# Designing a minibinder against a Gemella morbillorum transcriptional regulator

A tryptophan, the only one in the target sequence, sits in a loop between helices rich in leucine, isoleucine and methionine. This is the site addressed on a helix-turn-helix transcriptional regulator from Gemella morbillorum, possibly represented here by one domain. The binder is a helical miniprotein of 84 residues.

Target sequence: MTLGKRIEEKRLAKNLKKKELAKLINVHDTLIGKYERDEVDLGLSKIKELARVLDTTPAFLMGWEDEQKEIDIANMVNDLMDNLNSNQVLMYSGEPMDEVTKDLVRASIEQAARIAMAHHKTENDD

Starting binder sequence: SARNRYMLKLARFFVEAAERSNDAQSVFKLMVDNLRLLGFDRVYELADRIYREGKAAGASNEAFADAAMEVYLALRSYIRKAEQ

In silico complex, binder last:
Amino acid sequence: MTLGKRIEEKRLAKNLKKKELAKLINVHDTLIGKYERDEVDLGLSKIKELARVLDTTPAFLMGWEDEQKEIDIANMVNDLMDNLNSNQVLMYSGEPMDEVTKDLVRASIEQAARIAMAHHKTENDD
Amino acid sequence: SARNRYMLKLARFFVEAAERSNDAQSVFKLMVDNLRLLGFDRVYELADRIYREGKAAGASNEAFADAAMEVYLALRSYIRKAEQ
């Protein structure tokens, strides 16, 4: 399912005509049809605006499934490491990723996870 | 391709990590570095410029988290066009 089809699905679920959605996000009437047919590459600002008006998330519109599933950083790390270690990732040349590059990618994943998991920062700020 | 699929997963992970972080700038820089490591040079050039300009302007934590999502969208568009 494409981004445009997800927009259409959510619009229809809210019983909105294309004209009504266009008014809510302040765009010309014809643009909604173009969005829904995937004729326009939408930027983040418009995706956020559509998500807000359609009572959904940017992640859902982009096809990051499981709109209702909690995101688990640890599970994402495990999946990324498994794929990296299994030699499933090939370089553009068709050659397997060399060990130095794998080490750098692995270190990047670990560091980003540490940054994300070591926080209580924004949620605990009073 | 497998390379494309992995980079999209990795980029999504950096976006999610940045959104959960009070140091989204550092997470975004890791994203930029990995675009280069995995050979996504066109997207790397865009992301690197966003990073340098945001750093120079003292962009907020939220701005860097948004930048990660912008780069993800650019990467997705790049891959979609390349696979047509």

All structures and binding effects described here are computed predictions, with no measurement behind them. At the start, binder helices 1 and 4 flank the target's Trp64, while helix 2 lies along the target helix running from Thr101 to Ile115. Every swap is in the binder, and each mutant is compared with the template, the best design up to that point.

## 1. Position 80

The first mutant has lysine in place of Arg80, a helix 4 residue that forms a salt bridge with the target's Asp41. Predicted binding is about the same, so the template stays. Lysine keeps the bridge, although the binder's neighboring Lys81 loses its own. Either positive side chain seems adequate here.

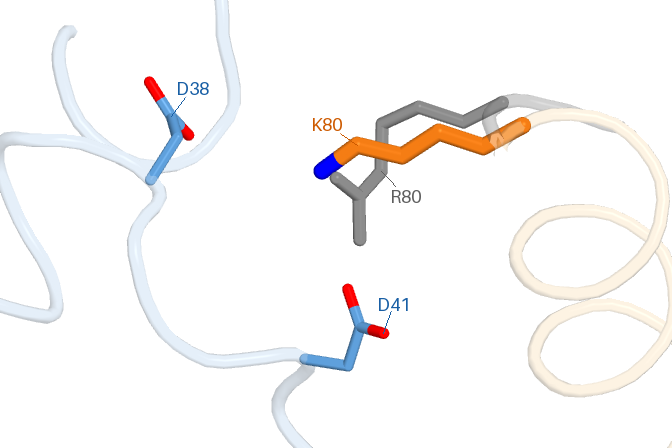
Lysine (orange) in place of Arg80 (gray), with the target's Asp38 and Asp41 in blue. In every panel, a dashed line is a polar contact in that particular model; only those that persist from model to model count as bonds in the text.

## 2. Positions 3, 6 and 37

This mutant has lysine in place of Arg3, phenylalanine in place of Tyr6 and isoleucine in place of Leu37. On the target, Arg3 rests against Leu90, Met91 and Tyr92, and Leu37 meets Thr101 and Leu104. Tyr6 lies among target Leu80, Asn83, Leu84 and Val89, hydrogen bonding to the Leu80 backbone.

The combination is predicted to be harmless, but brings no gain and is not kept. The hydrogen bond goes, as do the contacts with target Tyr92 and Thr101, while the binder's Phe6 and Leu38 reach target Val105. Small losses and gains may cancel.

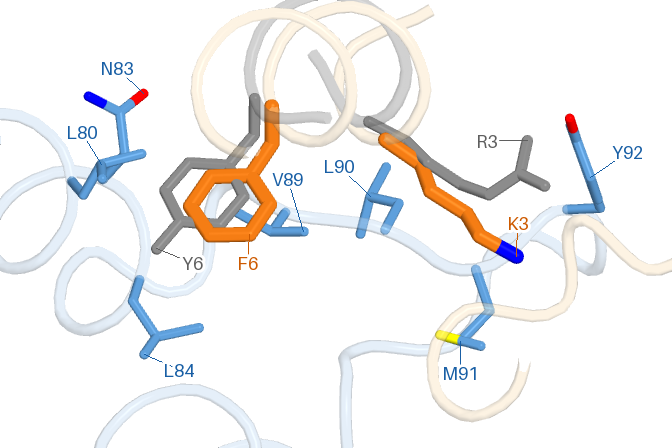
Phenylalanine in place of Tyr6 and lysine in place of Arg3, near the target's Leu80, Leu84, Val89 and Tyr92.

## 3. Position 69

Phenylalanine goes in place of Met69, which extends from helix 4 to the target's Leu44 and Trp64. The mutant is predicted to bind more tightly and becomes the template. The ring retains both partners and adds target Pro58 and Met62. A broad, flat, nonpolar side chain probably fills this hydrophobic pocket more completely than a slender methionine.

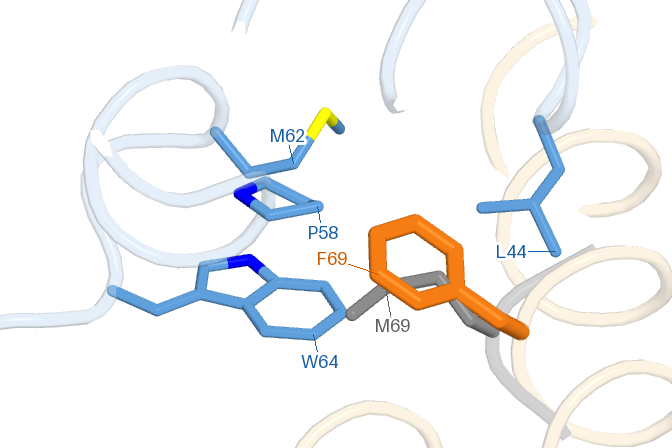
Phenylalanine in place of Met69, among the target's Leu44, Pro58, Met62 and Trp64.

## 4. Position 47

Here glycine stands in place of Ala47, a helix 3 residue with no lasting contact with the target. The calculation is essentially indifferent, and alanine stays. Glycine makes no contact either. Elsewhere the binder's Asn22 slips away from target His119, a shift that the local contacts do not explain.

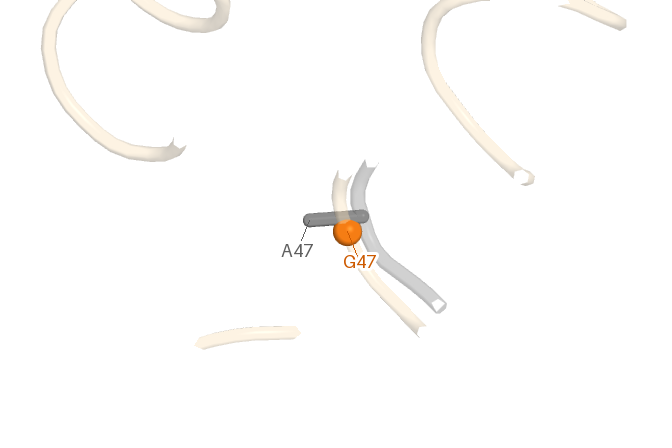
Glycine in place of Ala47, with no target residue close enough to draw.

## 5. Position 30

The swap is isoleucine in place of Leu30, which lies on helix 2 against the target's Ser108, Gln111 and Ala112. It is predicted to be neutral and is not adopted. Isoleucine meets the same residues, and the binder's Leu37 picks up a contact with target Thr101. This patch apparently accepts either branching pattern.

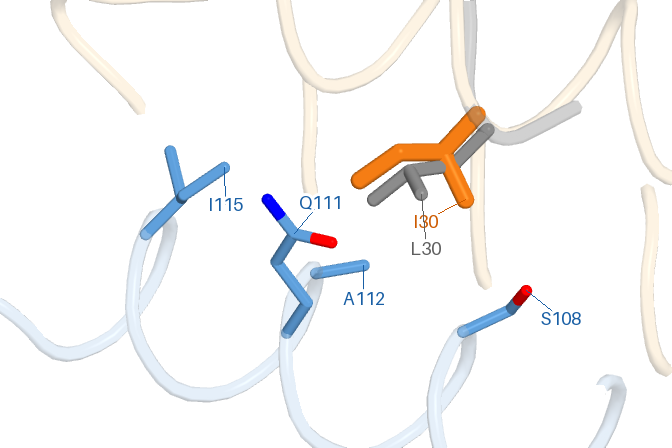
Isoleucine in place of Leu30, beside the target's Ser108, Gln111, Ala112 and Ile115.

## 6. Position 66

This mutant carries glutamate in place of Asp66, a helix 4 residue that touches the target's Leu44 and pairs with its Lys48. The swap is predicted to destabilize the complex, so aspartate remains. The salt bridge survives, but the Leu44 contact is lost. The shorter acid probably suits the spacing, serving both neighbors at once.

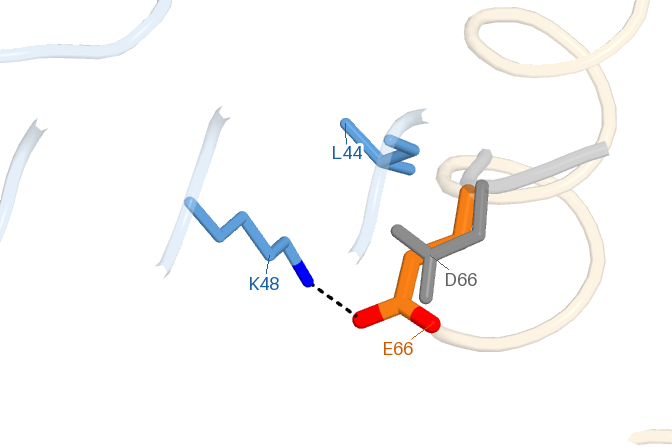
Glutamate in place of Asp66, with the target's Leu44 and Lys48.

## 7. Position 17

Isoleucine is tried in place of Ala17, which only grazes the target's Ile73, Ala112 and Ala116 from helix 1. The calculation favors this mutant, making it the template.

Isoleucine settles against all of these residues, likely filling a nonpolar gap that a methyl group leaves open. The binder's Asn22 also gains a backbone hydrogen bond to target His119. The predicted gain comes despite binder Phe13 losing target Ile73 and Ala113, and binder Glu16 losing target Met76.

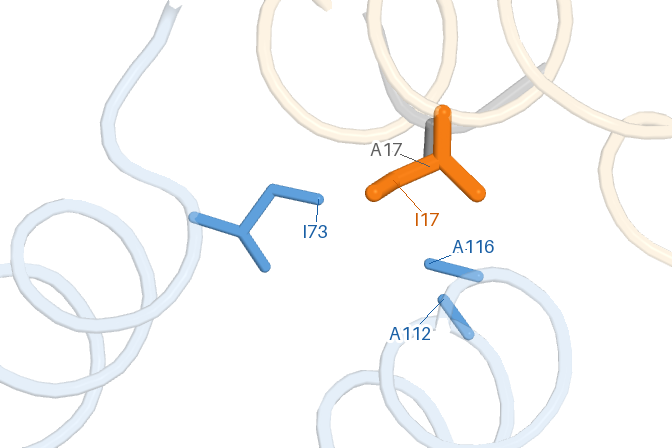
Isoleucine in place of Ala17, facing the target's Ile73, Ala112 and Ala116.

## 8. Position 13

The next swap puts lysine in place of Phe13, whose ring sits between two target helices, against Met76, Val77, Leu80, Ile109 and Ala112. The mutant is predicted to bind far more weakly and is dropped.

Of those partners, lysine keeps only Met76 and Leu80. Nearby contacts shift too, with binder Phe14 leaving target Ser108 and binder Ile17 trading target Ile73 for Met76. Losing the ring probably leaves the groove underfilled, and a charge is poorly suited to such oily surroundings.

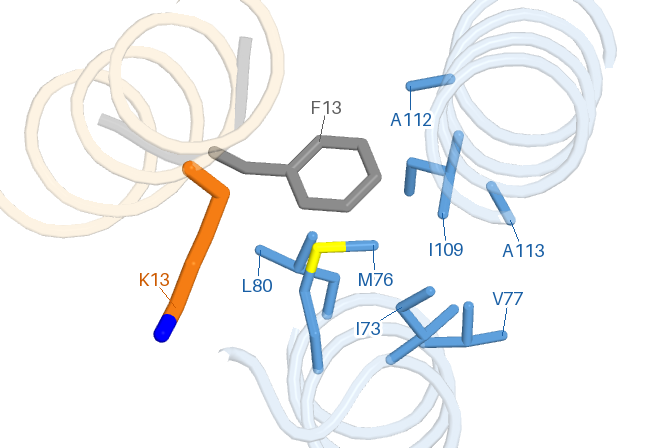
Lysine in place of Phe13, near the target's Met76, Val77, Leu80, Ile109 and Ala112.

## 9. Position 69

Tyrosine goes in place of Phe69, which contacts the target's Leu44, Pro58, Met62 and Trp64. The swap is predicted to be harmful, and phenylalanine stays. Tyrosine holds Leu44 and Trp64 but loses Pro58 and Met62. The pocket may lack room or a polar partner for the hydroxyl, displacing the ring.

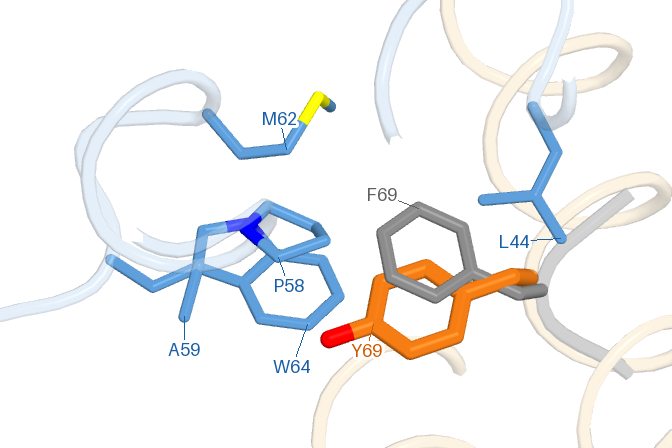
Tyrosine in place of Phe69, with the target's Leu44, Pro58, Met62 and Trp64.

## 10. Positions 12, 13 and 26

This mutant combines histidine in place of Arg12, histidine in place of Phe13 and leucine in place of Ser26. Arg12 touches the target's Trp64 and Met76 and hydrogen bonds to the Trp64 backbone. Phe13 occupies the groove between target helices, and Ser26 just brushes target Ile115.

The calculation strongly disfavors the set, and the template stands. His12 retains only its packing against Trp64, while Leu26 makes firmer contact with Ile115. His13, like lysine, loses target Val77, Ile109 and Ala112. That resemblance points to the smaller, more polar ring at position 13, though the swaps cannot be separated.

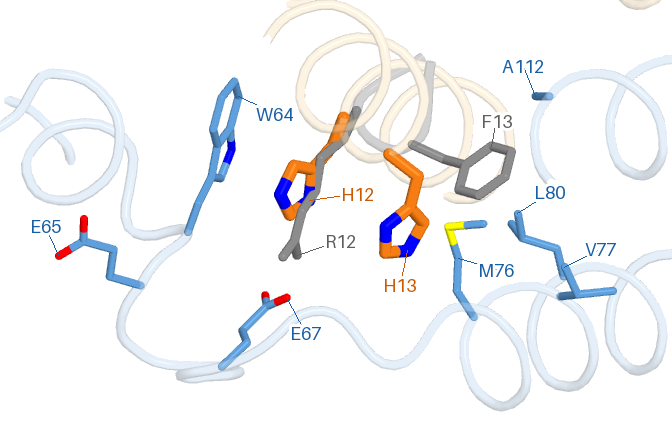
Histidines in place of Phe13 and Arg12, near the target's Trp64, Met76, Val77, Leu80 and Ala112.

## 11. Positions 16, 25 and 45

The swaps are arginine in place of Glu16, glutamate in place of Gln25 and arginine in place of Glu45. Glu16 lies against the target's Trp64 and Ile71, while the other two have no persistent target partner.

Together they are predicted to stabilize the complex, and all three enter the template. Arg16 keeps the old contacts and adds a salt bridge to target Glu65, although binder Arg12 loses its hydrogen bond to the Trp64 backbone. Glu25 and Arg45 still make no lasting contact. Reversing the charge beside an acidic loop is a plausible explanation, but no mutant isolates it.

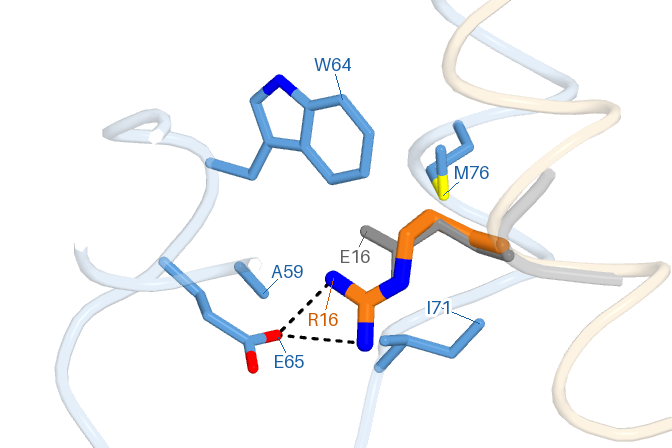
Arginine in place of Glu16, with the target's Trp64, Glu65, Ile71 and Met76.

## 12. Positions 6, 12 and 69

This mutant has phenylalanine in place of Tyr6, lysine in place of Arg12 and arginine in place of Phe69. Tyr6 hydrogen bonds to the target's Leu80 backbone, Arg12 leans on target Trp64, and Phe69 fills the pocket beside that tryptophan.

Predicted binding is much weaker, so none is kept. Phe6 again trades its hydrogen bond for target Val105, and Lys12 still touches Trp64. Arg69 keeps only target Leu44 and brings its positive charge near target Lys48. The binder's Arg16 salt bridge and a hydrogen bond from its Tyr72 to Trp64 also disappear. Arg69 is the likeliest cause, since Phe6 was tolerated in mutant 2, but it is not tested alone.

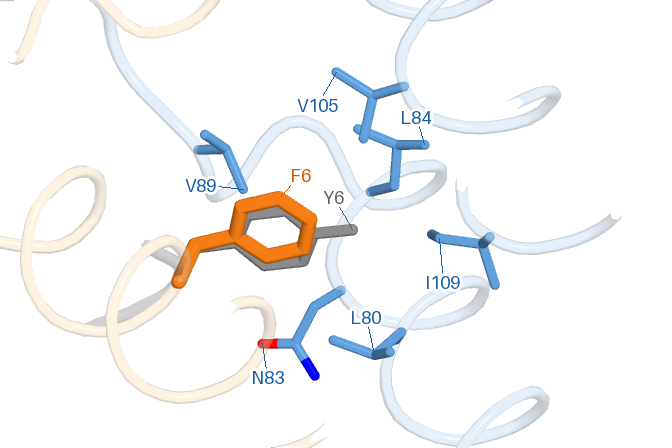
Phenylalanine in place of Tyr6, among the target's Leu80, Asn83, Leu84, Val89 and Val105.

## 13. Position 13

Proline is put in place of Phe13, the helix 1 ring that spans the groove from target Met76 to Ala112. The mutant is predicted to bind more weakly and is set aside.

Proline reaches only target Met76 and Leu80, and it may also strain the helix. Elsewhere binder Asn22 releases target His119, while binder Arg3, Leu38 and Phe40 form new interactions with target Tyr92. These additions, or the absence of a charge, might explain why the penalty is milder than with lysine.

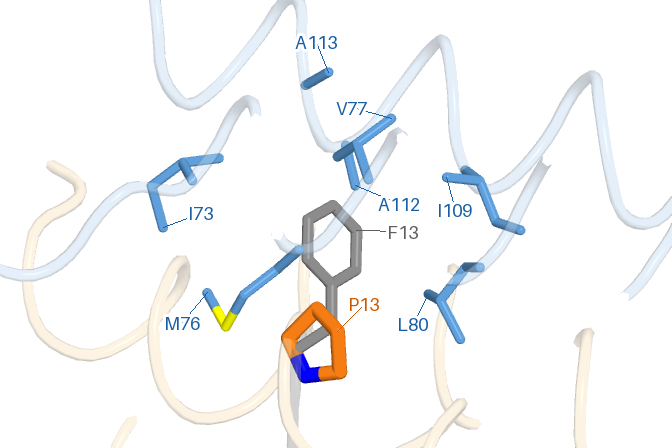
Proline in place of Phe13, near the target's Met76, Val77, Leu80, Ile109 and Ala112.

## 14. Positions 16, 17 and 38

Here the binder has glutamate in place of Arg16, alanine in place of Ile17 and phenylalanine in place of Leu38. On the target, Arg16 contacts Trp64, Ile71 and Glu65, Ile17 meets Ile73, Ala112 and Ala116, and Leu38 touches Met97.

The set is predicted to be harmful and is not carried forward. Glu16 touches only target Met76, and Ala17 only Ala112, while Phe38 adds target Val89 and Val105. Reverting positions 16 and 17 probably costs more than the new ring offers, leaving the value of Phe38 alone unknown.

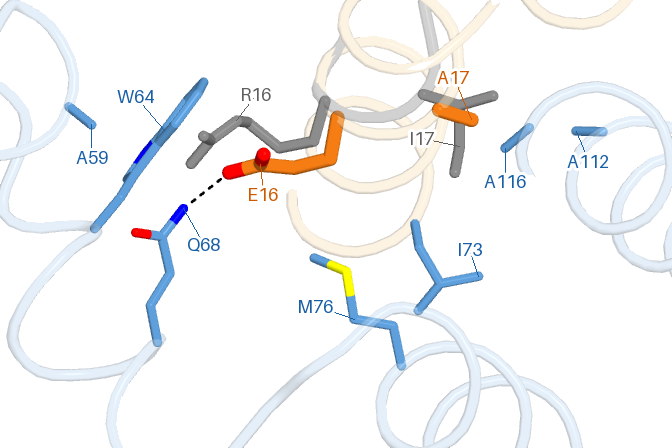
Glutamate in place of Arg16 and alanine in place of Ile17, near the target's Trp64, Ile73, Met76, Ala112 and Ala116.

## 15. Position 69

This swap sets isoleucine in place of Phe69, the ring among the target's Leu44, Pro58, Met62 and Trp64. It is predicted to destabilize the complex severely, and the template is retained. Isoleucine touches Leu44 and Met62 but misses Pro58 and Trp64. Being hydrophobic is apparently not enough: a short, branched side chain lacks the reach to Trp64 that methionine and both rings have.

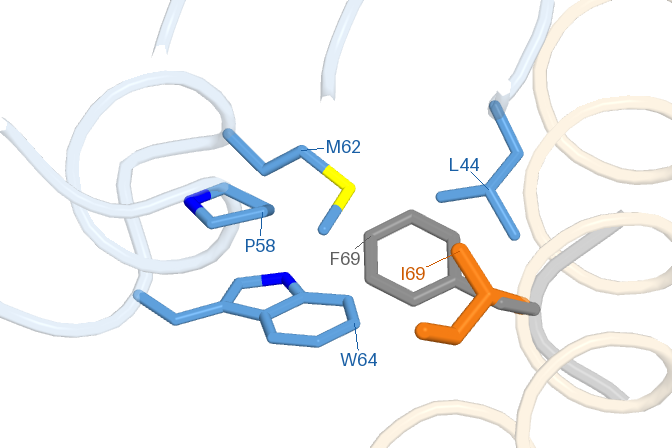
Isoleucine in place of Phe69, with the target's Leu44, Pro58, Met62 and Trp64.

## 16. Position 17

Valine goes in place of Ile17, which rests against the target's Ile73, Ala112 and Ala116. The calculation finds little difference, and isoleucine stays. Valine loses Ile73 but keeps both alanines, while binder Arg80 regains a salt bridge to target Asp41. Covering the two alanines may be what matters most at this position.

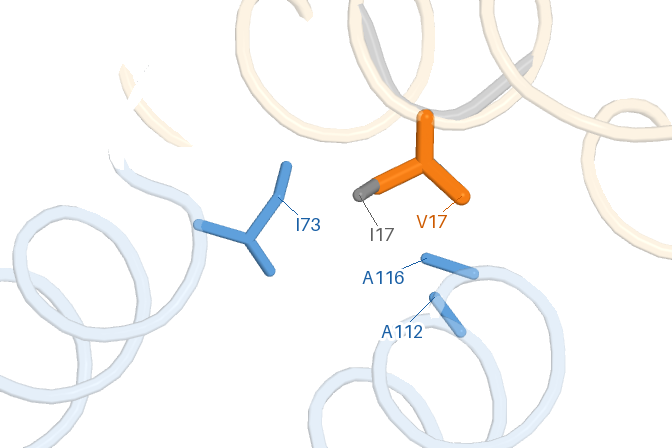
Valine in place of Ile17, facing the target's Ile73, Ala112 and Ala116.

## What the predictions favor at this site

The best design is mutant 11, which carries Arg16, Ile17, Glu25, Arg45 and Phe69. It is predicted to bind far more tightly than the starting design, and its interface is modelled with confidence.

Final binder sequence: SARNRYMLKLARFFVRIAERSNDAESVFKLMVDNLRLLGFDRVYRLADRIYREGKAAGASNEAFADAAFEVYLALRSYIRKAEQ

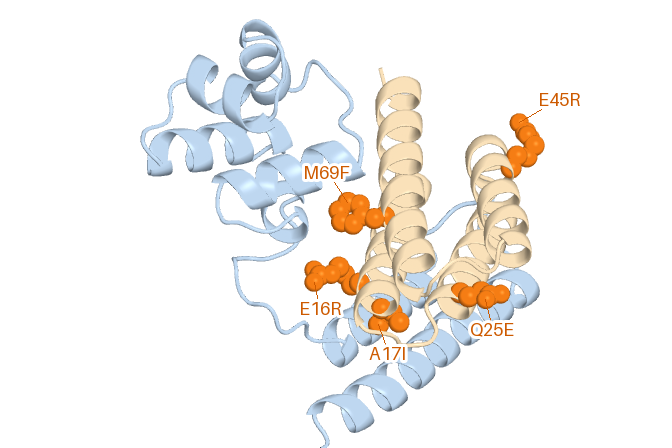
The final complex, with the target pale blue, the binder pale orange and the side chains that differ from the start as orange spheres.

Above all, the predictions favor phenylalanines at binder positions 13 and 69. The first spans the nonpolar groove formed by target Met76, Val77, Leu80, Ile109 and Ala112. The second fills the pocket bounded by target Leu44, Pro58, Met62 and Trp64. Binder position 17 does best with isoleucine or valine over target Ala112 and Ala116.

Around this core, the calculation prefers aspartate at binder position 66, beside target Leu44 and Lys48. Arginine at position 16, facing target Glu65, looks useful, though it is only tested alongside other swaps. Conservative changes at binder positions 3, 6, 30, 37 and 80 appear to be tolerated.

The predictions argue against charged or polar side chains in either phenylalanine site, even a single added hydroxyl at position 69. They also disfavor nonpolar residues too short to span those sites, alanine at position 17 and the longer acid at position 66.